Reading a Nanobody Interface on a ROK Family Domain Protein

What should a binder place against a lone histidine on a helix, with an aspartate on one side of it and arginines on the other? That histidine is the most distinctive residue of the site studied here, on a ROK family domain protein from Oscillatoriaceae. The binder is a nanobody, and both chains are numbered sequentially from their first residue as shown.

Target: MASGPYIAQQVRQSLTEQSQQGEIIRNLVNHQLDNITAQIVSQAANEGDELCQNAIKLAGWAIGVGIGNTANLINPQRFILGGGVTKAGDLFWHQVRQISRQTALPEVDFEIVPAQLGDEAPLWGAVALAETALEN
Starting design: QVKLEESGGGLVQAGGSLRLSCAASGSTFGIDRMGWFRQAPGKEREFVADIFLDTGSAYYADSVKGRFTIYRDNYKNTVYLQMNSLKPEDTAVYYCNAMKEYSTKQYWGQGTQVTVSS

The two are predicted to dock like this:
Amino acid sequence: MASGPYIAQQVRQSLTEQSQQGEIIRNLVNHQLDNITAQIVSQAANEGDELCQNAIKLAGWAIGVGIGNTANLINPQRFILGGGVTKAGDLFWHQVRQISRQTALPEVDFEIVPAQLGDEAPLWGAVALAETALEN
Amino acid sequence: QVKLEESGGGLVQAGGSLRLSCAASGSTFGIDRMGWFRQAPGKEREFVADIFLDTGSAYYADSVKGRFTIYRDNYKNTVYLQMNSLKPEDTAVYYCNAMKEYSTKQYWGQGTQVTVSS
């Protein structure tokens, strides 16, 4: 759900519906909305594009809720997060960590790490894998 | 084993300013985020602001944007919260919070009272 292509799609849809917003992201892609990627959304958000900031926050929120709920169910030691969404910068990672912490029970501690093997990531978006659960 | 010591709270009139400090000591290796939460009587603890210590990227709750500024001194393992244009609704116990890189475990200070009178 909250994958790199999904973030780009959500921003493209928002730009189509709200022609008066997203000036930074529009300029970054020379008004060619099909060229929008999660990395470009992150760049625009860092430059102050509020539409892109909100898109990254929503993606981080969705992944964070998913991680926190999974942590409550199986109490894993670590989640490995892969895909292009992981390149969405500090705002994305802030949201993921904050929301997963809010969602998980206070007694459940875990790590969330980026995948180190970019070419070996099997998906177009983020994959949150409970390392302990994969061994079962 | 991570100890967080807050200071700088107190009583201030509406419109005034305070600066909170939080120094981290003990097992501080790996701390990559420090920040502040607050809790008013009868309310849940809420996020105020935090900062990534390596990049300096700062994040704020909507209720304090433009009035509060968080900043760091990495040599002292200390973060500061400059609170300007204070309002009575900012009255709360302010808690320092820290997290280590990749971890969701939170470390908390004891809290410092901020009271804003009208």

Everything said here about structure and binding is computed; none of it has been measured.

The histidine is the target's His94. Its helix also carries Asp90, Leu91, Arg97, Gln98 and Arg101, and beside it runs an edge of the target from Asp109 to Pro114. In the starting model, the binder's CDR2 faces the helix: Asp50 hydrogen-bonds to His94, Phe52 and Tyr59 pack around Asp90 and His94, and Thr55 and Ser57 hydrogen-bond to Asp90. In CDR1, Asp32 forms a salt bridge with Arg97, while Arg33 sits near that same positive charge. CDR3 lies along the edge, where Tyr102 and Thr104 pair backbone to backbone with Ile112 and Phe110. Each mutant below starts from the working design, the best one so far.

1. What happens if a small CDR2 residue beside Asp90 becomes long and positive, S57R? Prediction: this mutant is expected to be a much weaker binder, and the working design stays as it is. Ser57 hydrogen-bonds to the target's Asp90 and packs against it. With Arg57 the model finds no reliable placement, so no new contacts can be read. Opposite charge alone might seem to suit Asp90, so the side chain's bulk is a possible cause.

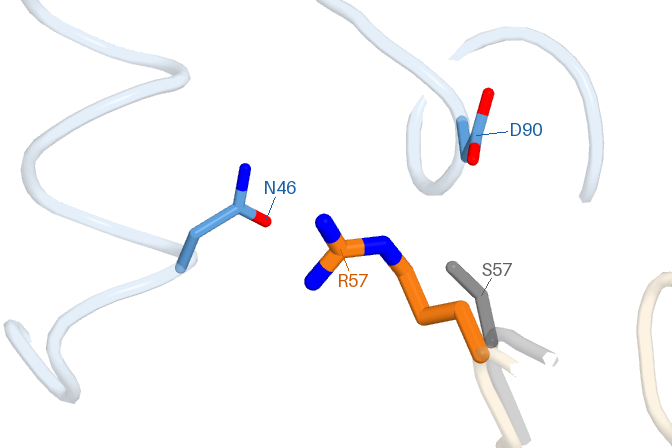
Close-up of S57R, with the old side chain gray, the new one orange and the target's Asn46 and Asp90 blue. Only one of the repeated predictions is pictured each time, with dashes for its possible hydrogen bonds; the text goes by what most predictions agree on, which may be fewer bonds.

2. Can three CDR2 residues and one in CDR3 change together, as D50Q, F52W, Y59K and S103Q? Prediction: binding is much weaker, and none of the four is kept. The working design has Asp50 bonded to His94, Phe52 and Tyr59 packed on the helix, and the backbone of Ser103 bonded to Arg97. The mutant has no dependable pose, so its contacts cannot explain the result, nor can the blame be divided.

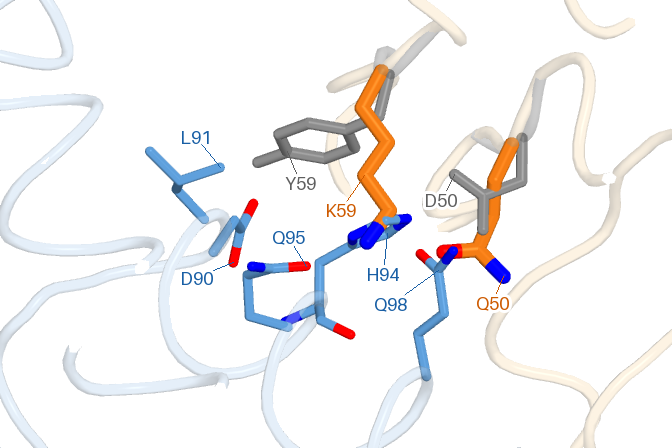
Close-up of Y59K and D50Q, laid onto the earlier design's pose, near Asp90, Leu91 and His94 of the target.

3. What if CDR1 loses a positive side chain and CDR3 gains an amide, R33G with T104N? Prediction: the mutant is expected to be a weaker binder, so both changes are dropped. Gly33 removes a like charge near Arg97 but makes no steady contact of its own. Asn104 keeps its backbone pairing with Phe110 and packs on Arg101 and Phe110, yet loses its packing on Ile112, its side-chain bond to Phe110's backbone and its backbone bond to Arg101. Lys100 also loses its backbone bond to Arg97. These losses probably outweigh the relief of charge, though the pair cannot be separated.

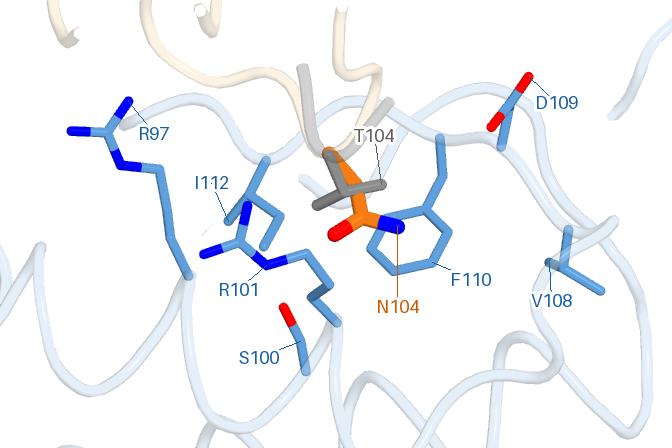
Close-up of T104N, near Arg101, Phe110 and Ile112 of the target.

4. And if the same CDR3 threonine becomes a nonpolar residue of similar size, T104V? Prediction: binding is stronger, and Val104 joins the working design. The backbone bond to Arg101 and the side-chain bond to Phe110's backbone both go. The backbone pairing with Phe110 remains, and Val104 packs on Arg101, Asp109, Phe110 and Ile112. A nonpolar side chain likely suits the phenylalanine and isoleucine here.

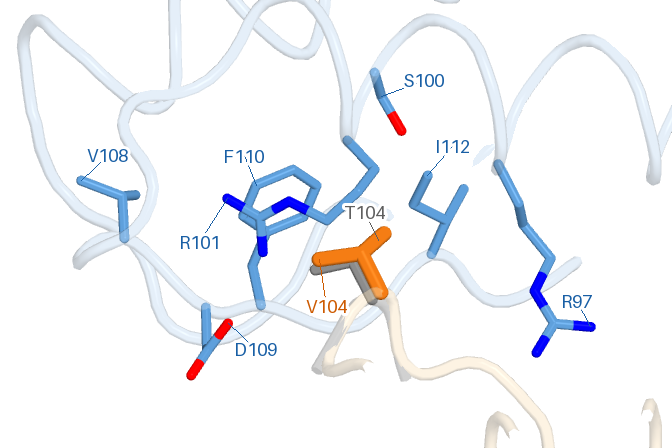
Close-up of T104V, near Arg101, Asp109, Phe110 and Ile112 of the target.

5. Does CDR1 need its negative charge? Try D32N, together with K105R in CDR3. Prediction: the mutant is expected to be a much weaker binder, and neither change is carried forward. Asp32 had a salt bridge with Arg97; Asn32 has no steady contact. Arg105 packs on Asp109 just as Lys105 did. The backbone bonds from Lys100 and Ser103 to Arg97 vanish too. Loss of the charge facing Arg97 is a plausible cause, but two changes were made.

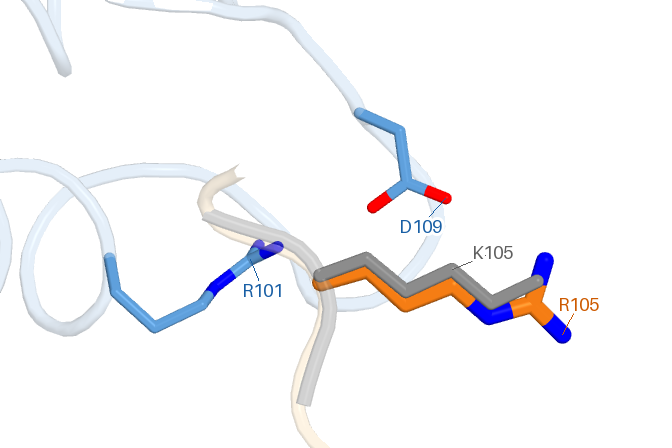
Close-up of K105R, near Arg101 and Asp109 of the target.

6. Would a histidine in CDR2 be a good partner for the target's histidine, D50H? Prediction: binding is much weaker, so Asp50 remains. Yet His50 keeps the hydrogen bond to His94 and adds packing on it, while Met99 gains packing on Arg97. The losses lie nearby: Ser57 lets go of Asp90 entirely, and Tyr59 loses its side-chain bond to Leu91's backbone. Perhaps the larger ring disturbs its neighbours.

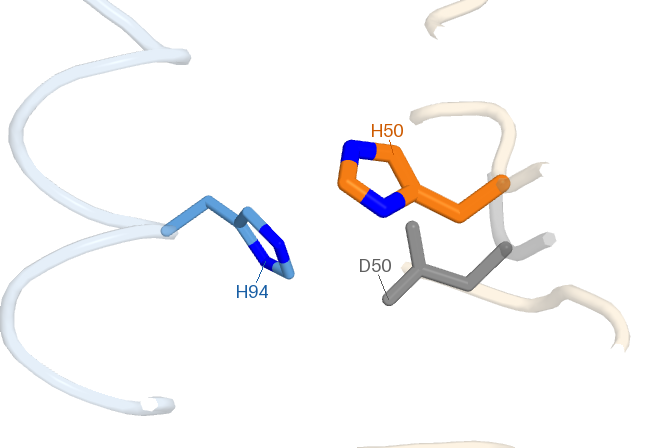
Close-up of D50H, near His94 of the target.

7. How does the site take more polar and positive side chains: F52Q and Y59R in CDR2, E101R and V104Q in CDR3? Prediction: this mutant is expected to be a much weaker binder, and all four changes are discarded. Phe52, Tyr59 and Val104 supply packing in the working design, while Glu101 has only a marginal contact with Arg97. No trustworthy pose emerges for the mutant. Trading nonpolar surface for polar groups may hurt, but no single change can be blamed.

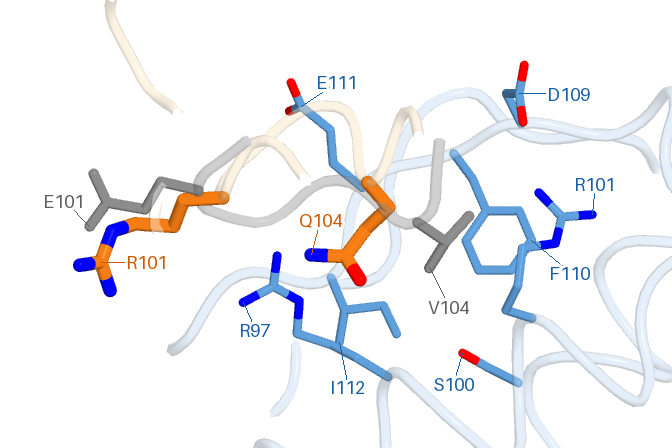
Close-up of V104Q and E101R, laid onto the earlier design's pose, near Arg97, Arg101 and Phe110 of the target.

8. What if CDR2 swaps an aromatic ring for a smaller nonpolar chain, F52L, while CDR1 takes G30S? Prediction: binding is stronger, and both changes enter the working design. Residue 30 has no steady contact before or after. Leu52 still packs on Asp90 but gives up His94. Around it, Asp50 now packs on His94, and Arg33 and Met99 pack on Arg97, while Ser57 loses its packing on Asp90. The smaller side chain may leave its neighbours more room, though the pair was tested only together.

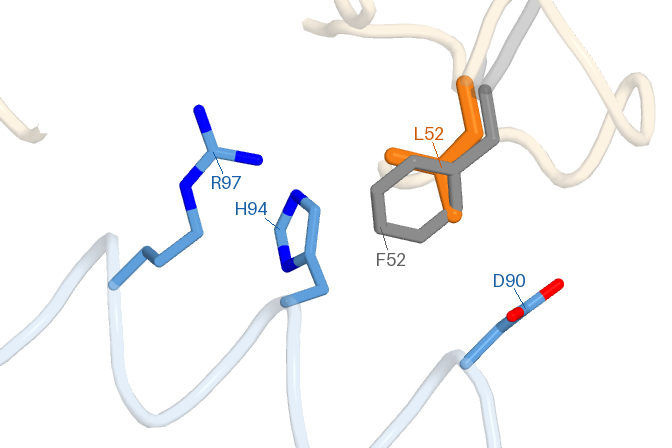
Close-up of F52L, near Asp90, His94 and Arg97 of the target.

9. With Leu52 in place, does D50H fare differently? Prediction: the mutant is again expected to be a much weaker binder, and Asp50 stays. His50 bonds to and packs on His94, just as Asp50 now does. Arg33 gains a hydrogen bond to His94 but no longer packs on Arg97, and Met99 loses its packing on Arg97 and Arg101. These shifts hardly account for so large a drop.

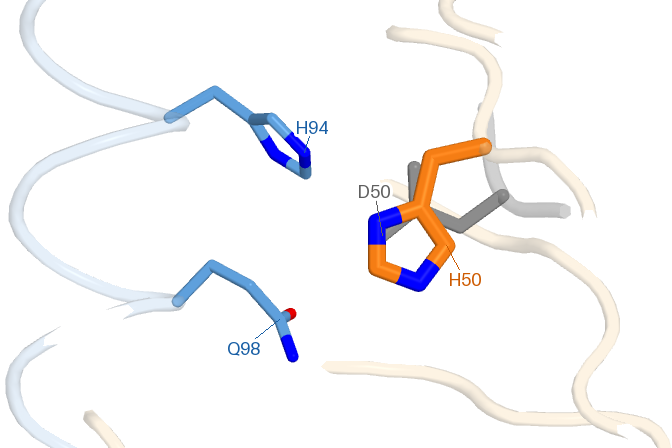
Close-up of D50H, near His94 and Gln98 of the target.

10. Can one CDR2 change and three in CDR3 rework the edge: Y59F, Y102N, S103R and K105T? Prediction: binding is much weaker, and the working design is unchanged. Phe59 loses a side-chain bond to Asp90's backbone but packs on Asp90, Leu91 and His94. Arg103 gains a salt bridge with Asp109, and Thr105 hydrogen-bonds to that residue. Asn102 keeps its backbone pairing with Ile112 and packs on Glu111 and Val113, but loses Pro114 and Leu117. Val104's backbone bond to Arg101 also goes. Small, polar Asn102 may suit this nonpolar patch poorly, but the set does not isolate it.

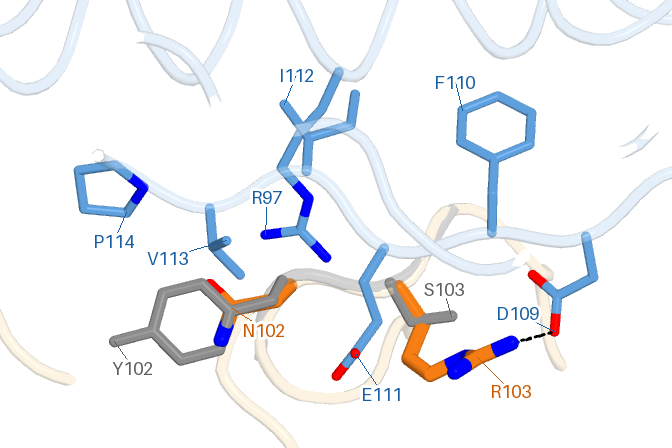
Close-up of Y102N and S103R, near Asp109, Glu111, Val113 and Pro114 of the target.

11. What does a positive charge do in place of a CDR3 methionine, M99R? Prediction: the mutant is expected to be a much weaker binder, so Met99 stays. Met99 packs on Arg97 and Arg101. For Arg99 the model gives no reliable pose, but a third positive charge beside two arginines probably meets repulsion.

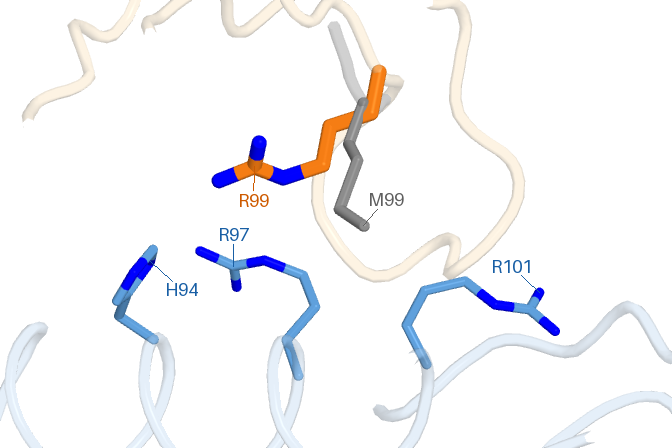
Close-up of M99R, near His94, Arg97 and Arg101 of the target.

12. Can all three CDRs be altered at once, with R33N, L52N, T55G and S103Q? Prediction: binding is much weaker, and every change is set aside. The working design has Arg33 packed on His94 and Arg97, Leu52 on Asp90, Thr55 bonded to Asp90, and Ser103's backbone bonded to Arg97. The mutant's pose is too uncertain to show what replaces them. Gly55 has no side chain with which to bond Asp90, but that is only one of four possible causes.

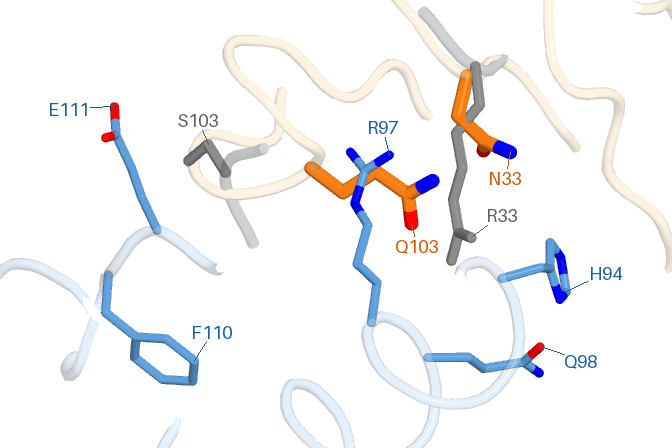
Close-up of S103Q and R33N, laid onto the earlier design's pose, near His94, Arg97 and Glu111 of the target.

13. What if D50H returns in new company: R33I in CDR1, Y59F in CDR2 and Q106R in CDR3? Prediction: this mutant is expected to be a stronger binder, and all four changes are carried forward. Ile33 packs on Arg97 without a like charge, though it leaves His94. His50 keeps both contacts with His94. Phe59 trades its bond to Asp90's backbone for packing on Asp90, and still packs on Leu91 and His94. Arg106 adds a hydrogen bond to Gln98 while still packing on Arg101. Ser57 packs on Asp90 again, but Met99 loses both arginines and Val104 its backbone bond to Arg101. Removing the like charge at 33 may help; the set cannot confirm it.

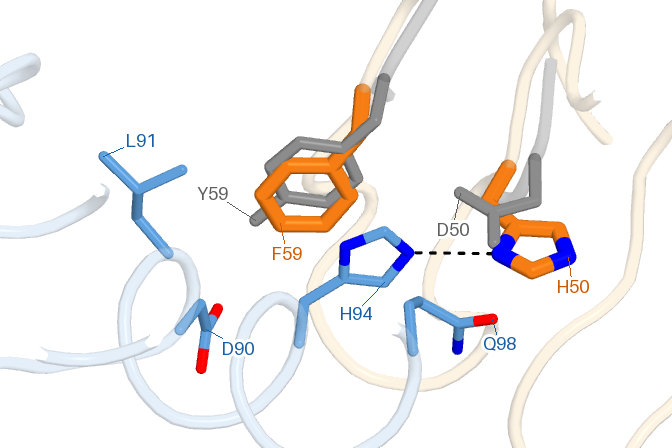
Close-up of Y59F and D50H, near Asp90, Leu91 and His94 of the target.

14. Do close relatives serve as well? Try D32E in CDR1, with S103M, V104L and K105Q in CDR3. Prediction: binding is much weaker, and none is adopted. Asp32 holds its salt bridge with Arg97, Ser103 its backbone bond to Arg97, Val104 its packing along the edge, and Lys105 its packing on Asp109. The mutant settles into no dependable pose. Glu32 keeps the charge and Leu104 the nonpolar character, so size may matter, but the contacts cannot show where.

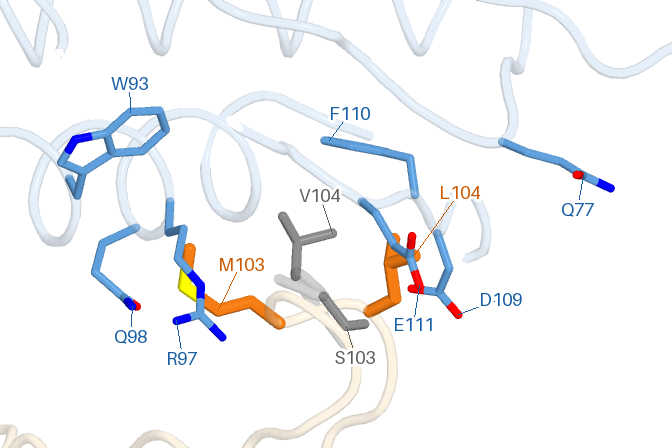
Close-up of V104L and S103M, laid onto the earlier design's pose, near Arg97, Asp109 and Phe110 of the target.

15. Finally, what does K105R do alone in CDR3? Prediction: binding is essentially unchanged, and the working design keeps Lys105. Both side chains pack on Asp109. Their shared positive charge probably makes them interchangeable here.

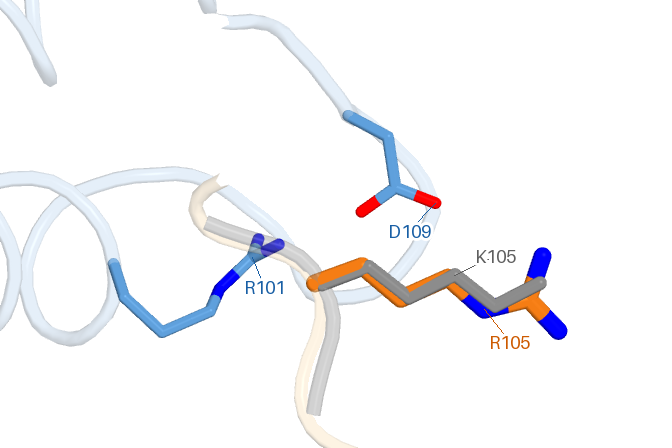
Close-up of K105R, near Arg101 and Asp109 of the target.

The overall best is therefore the mutant from question 13, predicted to bind much more strongly than the starting design. It carries G30S, R33I, D50H, F52L, Y59F, T104V and Q106R.

Final design: QVKLEESGGGLVQAGGSLRLSCAASGSTFSIDIMGWFRQAPGKEREFVAHILLDTGSAFYADSVKGRFTIYRDNYKNTVYLQMNSLKPEDTAVYYCNAMKEYSVKRYWGQGTQVTVSS

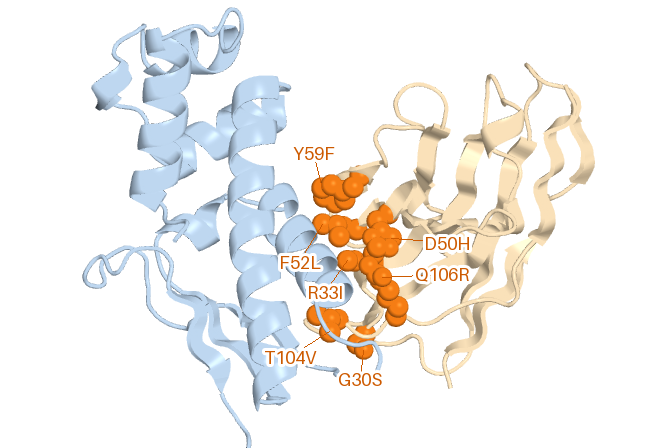
The whole final complex, with the target pale blue, the binder pale orange and the side chains that differ from the start shown as orange spheres.

What, then, does this target want from a binder? Around Asp90, the predictions favor a small, polar Ser57, since S57R alone is much weaker, and they keep Thr55 as a hydrogen-bonding partner. Leu52 and an aromatic residue at 59 appear in the best design, while polar or charged replacements there occur only in failing groups. Position 50 calls for caution: histidine is much weaker alone, twice, yet is accepted alongside R33I, Y59F and Q106R.

Facing Arg97 and Arg101, the predictions favor a negative charge at Asp32, and K105R's neutral result alone makes D32N the likelier culprit in their shared failure. They disfavor arginine at 99, and Ile33 looks acceptable in its group. Along the edge, Val104 is the clearest lesson: it improves the design alone, whereas asparagine, glutamine and leucine appear only in weaker groups. Tyr102 and Ser103 are best left alone on present evidence, and position 105 accepts lysine or arginine. The broad advice is to match charge at the arginines, keep nonpolar packing against Phe110 and Ile112, and avoid bulk beside Asp90.